The target was a DUF3293 domain-containing protein from Pseudoxanthomonas.

Target sequence: MYAPGVTRDDAAMADHRAPADGTGLGEVPEAERARLATAWAAAHYFVTVGRQEWLFRTGMTAPDVERQVMASRYLFITAWNPPPGDAPRHVNDAAQERLHARLHTLGLAFHPALGCNNQGGMVEHGCLVLDATREQADALAREFGQGGTLFWHADAPVRLRMMWPRPPQADGDPYTDWVG

Starting minibinder sequence: SVLDRIVDLVARYADEDRERLRQQLRELRERHRDDKEELRRAVPREAIIKVFDRAGPEAYAVVRERIYDLAEEL

Predicted structure:
Amino acid sequence: MYAPGVTRDDAAMADHRAPADGTGLGEVPEAERARLATAWAAAHYFVTVGRQEWLFRTGMTAPDVERQVMASRYLFITAWNPPPGDAPRHVNDAAQERLHARLHTLGLAFHPALGCNNQGGMVEHGCLVLDATREQADALAREFGQGGTLFWHADAPVRLRMMWPRPPQADGDPYTDWVG
Amino acid sequence: SVLDRIVDLVARYADEDRERLRQQLRELRERHRDDKEELRRAVPREAIIKVFDRAGPEAYAVVRERIYDLAEEL
Repeated sequence: MYAPGVTRDDAAMADHRAPADGTGLGEVPEAERARLATAWAAAHYFVTVGRQEWLFRTGMTAPDVERQVMASRYLFITAWNPPPGDAPRHVNDAAQERLHARLHTLGLAFHPALGCNNQGGMVEHGCLVLDATREQADALAREFGQGGTLFWHADAPVRLRMMWPRPPQADGDPYTDWVG
Repeated sequence: SVLDRIVDLVARYADEDRERLRQQLRELRERHRDDKEELRRAVPREAIIKVFDRAGPEAYAVVRERIYDLAEEL
């Protein structure tokens, strides 16, 4: 997954892969996992409802988002830029369509969403998914090769959920969960 | 102009260089000139991020709808 919210050298991020690796998560170095968590925790996220977008960030509650889209649990997930990252737009768009189809099969409602850097750039399109279980969120992340999602319960702070054990370089952010 | 009004609104709440912000928003307008729907999202997004980051969630809550109202004139 590309690191919205923090500028980085894109070539360095992409250089760990096998060409045919469908997930690539196991090939991401531990230091890079930590850097991604810092970047994704610093990113800005928006959900689209009607003609407007509504901001949410890790470590904060999102009461205005939750008033717009009522649910017990919330998942932000993108299908864009799985490792090695930096995929062409048409590849990312096709992956997002597969994610949409998967969400429909699971019977999960969702709204368009995105993550971006602190200037609104480096946009990665995704979904704010309503009422996925924790197990569904993790299964979707692994299916789409995504090292991180946002997953939170209504009225609680937004949490970053990283799909690896905690690496030694992690900064100890209390709103980041390392789930292995 | 609409961009100048958005800049003025952001500057009321955030300690932001007005000329730099105007330049950034003009660049977004040029980037999205052929996609008005994306333009009307991208401009408020950058403005909202600055208010939230510089002045906090309370300021964001006060100005968010007003920024989107202005953006409809883009």

All structures here were computer models, and every effect on binding was predicted from them rather than measured.

## Variant 1: p.Tyr68Trp

The swap p.Tyr68Trp, in helix 4 of the binder, improved predicted binding over the starting design. Tyr68 had rested against target Gln52 and Glu53 and formed a hydrogen bond to the backbone of Glu53. Tryptophan kept all of these contacts, and elsewhere binder Arg41 gained a salt bridge with target Glu53.

Like tyrosine, tryptophan combines an aromatic face with a hydrogen-bond donor, and its larger ring may have covered this stretch of target strand more fully. The new salt bridge could also have contributed. Trp68 was carried forward in the best design so far.

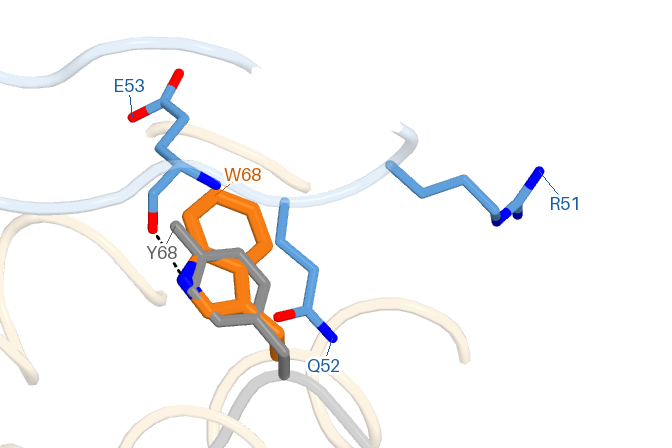
The p.Tyr68Trp swap beside target Arg51, Gln52 and Glu53, with the old side chain in gray, the new one in orange and target residues in blue. The close-ups each come from a single predicted structure, whose polar contacts are dashed; only those that persist from model to model count as bonds in the text.

## Variant 2: p.Ile49Pro

With p.Ile49Pro in binder helix 3, the modelled interaction became much weaker. Ile49 had lain against target His44, Phe46 and Asn118, whereas proline touched His44, Phe46 and Leu55. The changes spread along the binder: Ile48 moved from target Phe46 to Leu55, Asp53 lost its hydrogen bond to target His44, and Pro57 lost contact with target Met60. A new hydrogen bond from binder Glu65 to target Gln52 did not compensate.

Proline lacks the backbone amide hydrogen that a helix uses for its internal bonding, so it probably distorted helix 3 and disturbed the surrounding fit. Ile49 was retained.

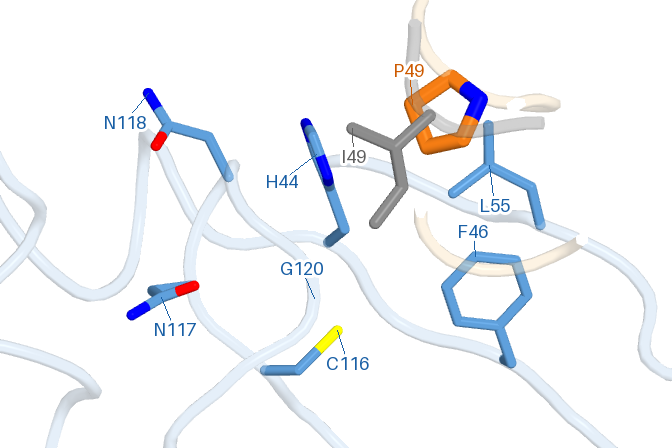
The p.Ile49Pro swap among target residues including His44, Phe46, Leu55 and Asn118.

## Variant 3: p.Asp53Ser

The helix 3 swap p.Asp53Ser was predicted to be neutral. Binder Asp53 had made a hydrogen bond to target His44 and a salt bridge with target Arg57. Serine preserved the hydrogen bond but, being uncharged, gave up the salt bridge. The pairing of binder Arg41 with target Glu53 also disappeared.

Neither salt bridge therefore seemed essential, perhaps because charged groups at a surface can be satisfied almost as well by water. The swap was not kept.

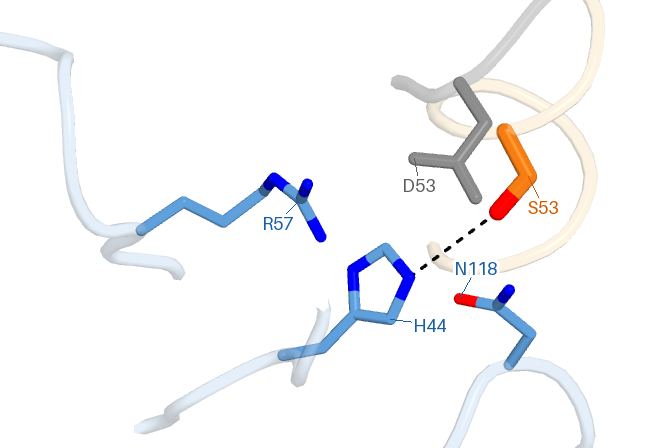
The p.Asp53Ser swap with target His44, Arg57 and Asn118.

## Variant 4: p.Glu65Ser

Predicted binding was unchanged by p.Glu65Ser in helix 4. Binder Glu65 only grazed target Gln52, and serine did the same. Shortening the side chain and removing its charge apparently cost little where there had been so little contact to lose. The best design so far kept Glu65.

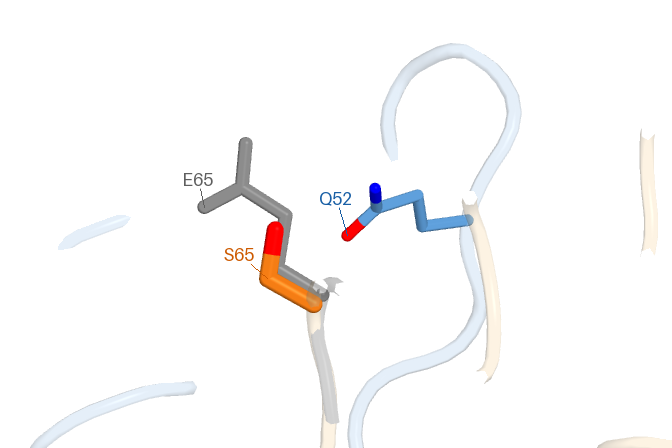
The p.Glu65Ser swap next to target Gln52.

## Variant 5: p.Ala61Ser

The variant carrying p.Ala61Ser, also in helix 4, ranked about level with the best design so far. Neither alanine nor serine made a consistent contact with the target. The added hydroxyl presumably had no partner within reach across the interface, and Ala61 stayed.

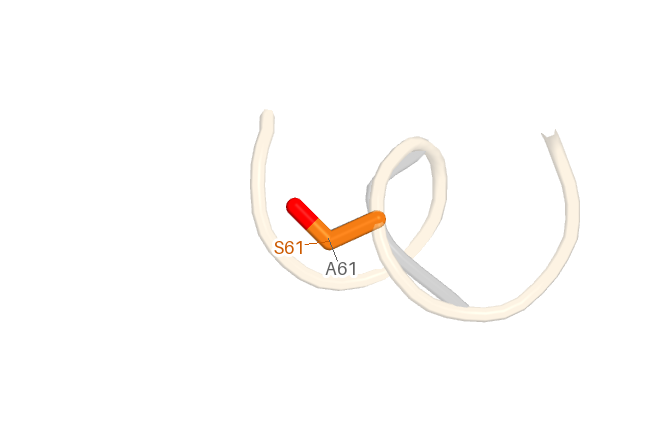
The p.Ala61Ser swap, with no target residue near enough to be drawn.

## Variant 6: p.Phe52Met

Introducing p.Phe52Met into helix 3 left the modelled interaction about as strong as before. The ring of binder Phe52 had sat against target Leu55, Arg57 and Met60. Methionine still reached Leu55 and Met60 but no longer touched Arg57.

This suggested that covering the two nonpolar target residues was the main job of the position, and that a flexible hydrophobic chain could do it about as well as an aromatic ring. With no gain from the swap, Phe52 was retained.

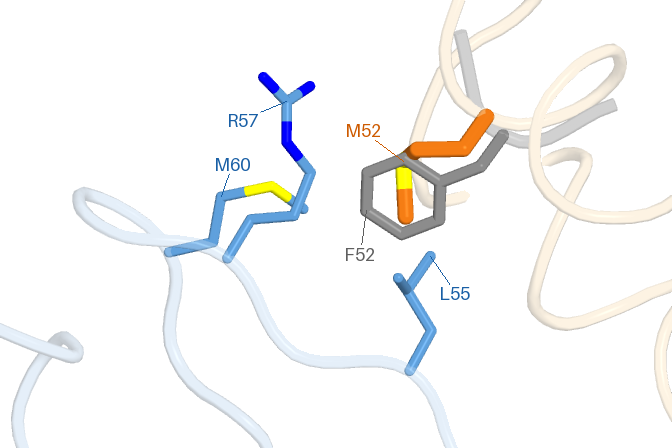
The p.Phe52Met swap facing target Leu55, Arg57 and Met60.

## Variant 7: p.Arg45Glu

The charge reversal p.Arg45Glu in helix 3 was computed to be strongly unfavorable. Binder Arg45 had packed against target Phe46 and Leu114 while forming a salt bridge with target Glu53. With glutamate, the binder could not be placed reliably on the target, so the new contacts were unknown.

A likely explanation was that glutamate brought a negative charge toward target Glu53 while offering a shorter chain to the neighboring nonpolar surface. The swap was discarded.

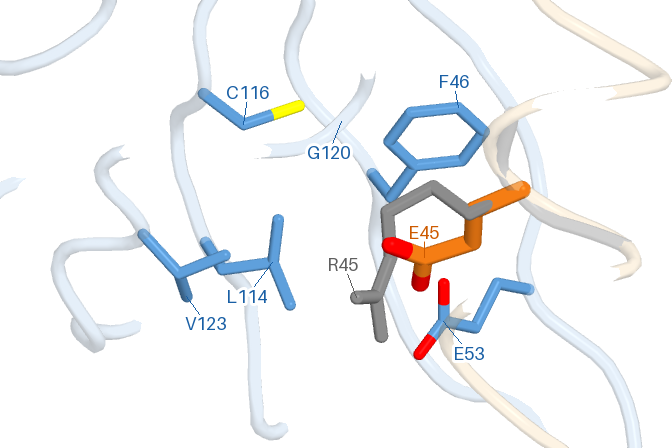
The p.Arg45Glu variant overlaid on the earlier design's pose, near target residues including Phe46, Glu53 and Leu114.

## Variant 8: p.Glu65Asp

Shortening an acidic side chain in helix 4 with p.Glu65Asp made no appreciable difference to predicted binding. Binder Glu65 had made only marginal contact with target Gln52, while aspartate formed a hydrogen bond to it. A bond at the edge of an interface often just replaces one to water, which may be why this one brought no benefit. The swap was not carried forward.

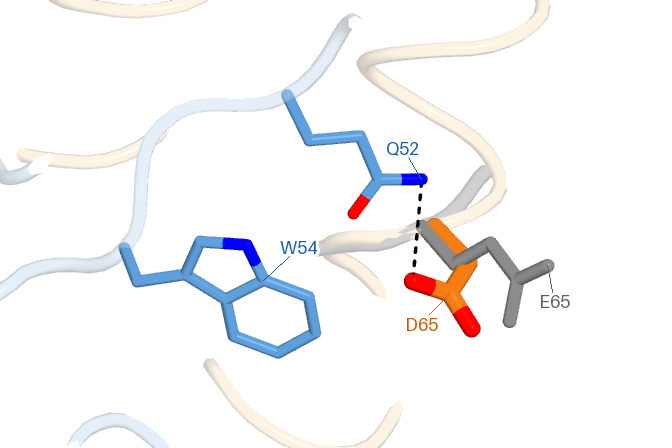
The p.Glu65Asp swap alongside target Gln52 and Trp54.

## Variant 9: p.Arg64Met

In helix 4, p.Arg64Met was predicted to be neutral. Binder Arg64 had hydrogen-bonded to target Gln52 and to the backbone of target Glu53, and it had leaned on target Trp54. Methionine kept only the contact with Trp54.

Packing against that ring may have been the more useful part of the arginine's role, or a better nonpolar contact may have offset the lost hydrogen bonds. This variant could not distinguish the two, and Arg64 remained.

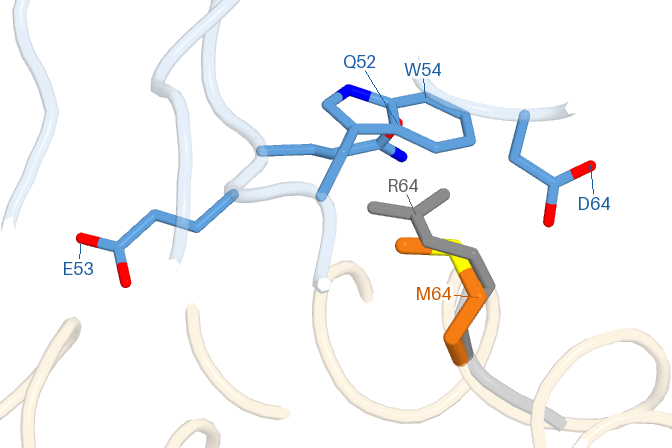
The p.Arg64Met swap with target Gln52, Glu53, Trp54 and Asp64.

## Variant 10: p.Arg45Asn

Predicted binding was sharply reduced by p.Arg45Asn in helix 3. Asparagine still touched target Phe46, but it lost the arginine's contact with target Leu114 and made a hydrogen bond to target Glu53 in place of the salt bridge. Binder Arg41 also lost its salt bridge with that glutamate.

Because asparagine is uncharged, repulsion could not be the whole explanation for the losses at this position. Both asparagine and glutamate lacked the reach and positive charge of arginine, and these were probably what the site needed. Arg45 was kept.

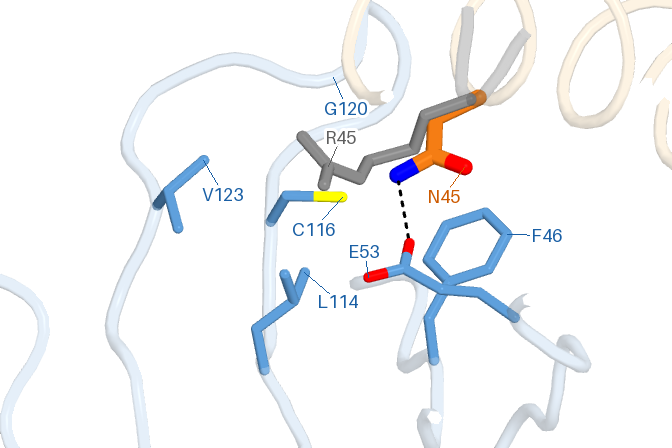
The p.Arg45Asn swap among target residues including Phe46, Glu53 and Leu114.

## Variant 11: p.Arg45Trp

The variant with a large aromatic residue at the same position, p.Arg45Trp, ranked far lower than the best design so far. It gave no dependable bound arrangement, so it was unclear whether any of the arginine's contacts with target Phe46, Leu114 and Glu53 survived.

Tryptophan has ample nonpolar surface, but it cannot form a salt bridge, and its rigid ring may not have fitted where a slender, flexible chain had lain. Size alone did not appear to replace arginine, and the swap was dropped.

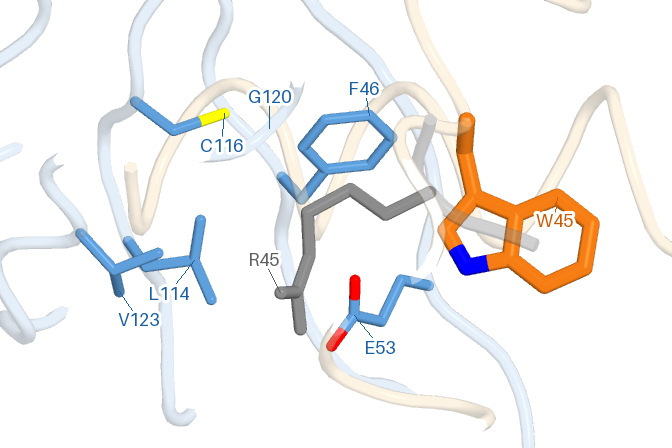
The p.Arg45Trp variant superimposed on the earlier design's pose, with target residues including Phe46, Glu53 and Leu114.

## Variant 12: p.Glu46Leu

The modelled interaction grew stronger with p.Glu46Leu in helix 3. In the best design so far, binder Glu46 had only brushed Gln119, which lies in a target loop. Leucine packed against that residue, and Gln24 in binder helix 2 gained a hydrogen bond to it as well.

Leucine can lie along the methylene groups of a glutamine without the cost of stripping water from a charge, and it may have helped position the target's amide for binder Gln24. The separate contributions of the packing and the hydrogen bond were not resolved. Leu46 joined Trp68 in the new best design so far.

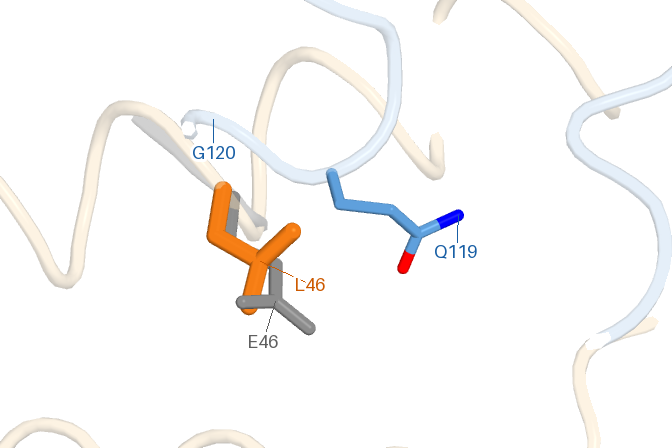
The p.Glu46Leu swap beside target Gln119 and Gly120.

## Variant 13: p.Asp69Glu

Added to the design with Leu46 and Trp68, the helix 4 swap p.Asp69Glu left predicted binding unchanged. Binder Asp69 had no lasting contact with the target, and the extra methylene of glutamate did not create one. A swap that conserved charge and touched no target residue plausibly had little to alter, and it was not adopted.

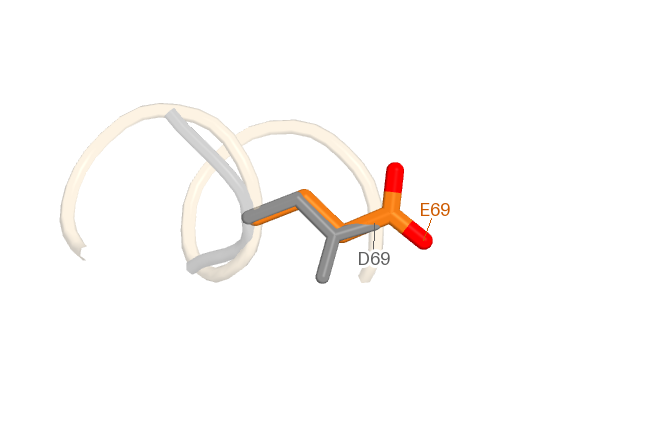
The p.Asp69Glu swap, with no target residue close enough to appear.

## Variant 14: p.Arg45Asp

The swap p.Arg45Asp in helix 3 was predicted to be highly deleterious. The placement of the binder became too uncertain to say what had replaced the arginine's packing on target Phe46 and Leu114 or its salt bridge with target Glu53.

Aspartate is both short and negatively charged, so the result fitted the inference from glutamate, asparagine and tryptophan. None of them offered a long, flexible chain ending in a positive charge. Arg45 again stayed in place.

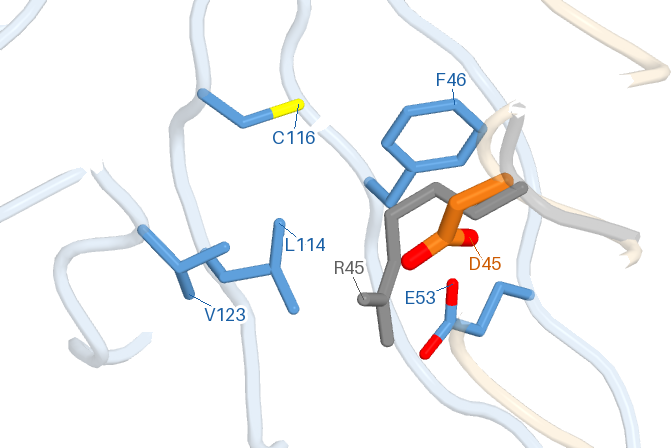
The p.Arg45Asp variant placed on the earlier design's pose, near target residues including Phe46, Glu53 and Leu114.

## Variant 15: p.Glu65Ser

When p.Glu65Ser was repeated in helix 4, now with Leu46 present, it ranked about the same as the best design so far. Binder Glu65 had a glancing contact with target Gln52, and this time serine had no consistent target contact at all. Together with the earlier serine and aspartate variants, this suggested that position 65 contributed little. The swap was not kept.

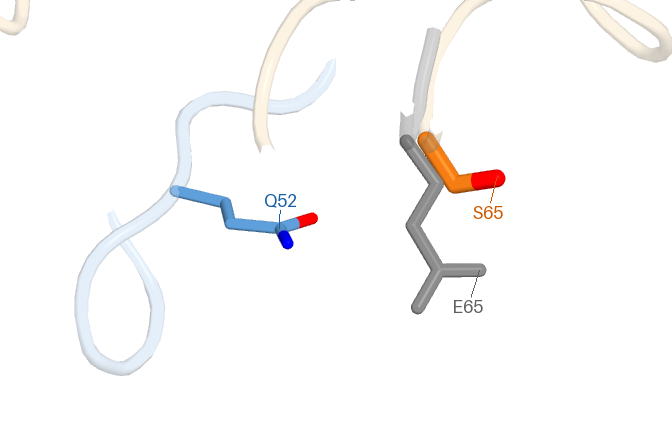
The p.Glu65Ser swap shown with target Gln52.

## The resulting design

The best design overall carried p.Glu46Leu/p.Tyr68Trp. It ranked higher than the starting design, and its interface was predicted with confidence.

Final minibinder sequence: SVLDRIVDLVARYADEDRERLRQQLRELRERHRDDKEELRRAVPRLAIIKVFDRAGPEAYAVVRERIWDLAEEL

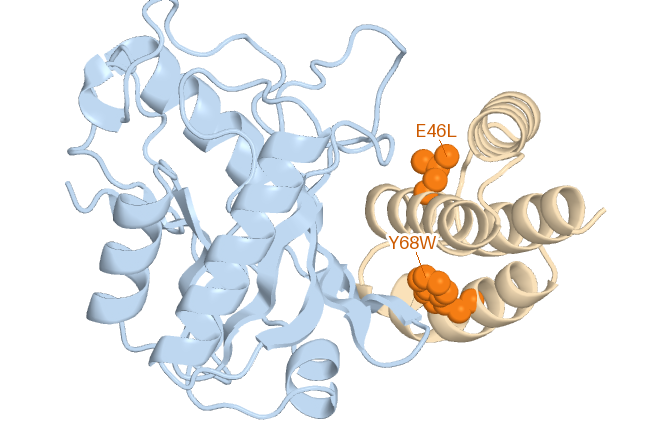
The whole final complex, with the target in pale blue, the binder in pale orange and the side chains changed by p.Glu46Leu/p.Tyr68Trp as orange spheres.

## What the predictions favored

The modelled interface rested mainly on binder helices 3 and 4. In helix 3, the predictions strongly favored arginine at position 45, where one side chain could pack against target Phe46 and Leu114 and pair with target Glu53. Hydrophobic binder residues surrounded it: Ile48 and Ile49 on target Phe46, leucine at 46 against target Gln119, and phenylalanine or methionine at 52 over target Leu55 and Met60. At binder position 53, either aspartate or serine supplied a hydrogen bond to target His44.

In helix 4, the predictions preferred tryptophan to tyrosine at position 68, along target Gln52 and Glu53, and accepted arginine or methionine at 64, against target Trp54. Binder Pro57 touched target Met60, binder Tyr60 hydrogen-bonded to target Asp64 and the backbone of Leu55, and binder Glu72 paired with target Arg51. Like binder Gln24 and Ile48, these were never varied, so their importance remained untested.

The swaps tried at binder positions 61, 65 and 69 offered no predicted gain. The changes the predictions argued against were proline at position 49 and the replacement of Arg45 with an acidic, short polar or bulky aromatic side chain.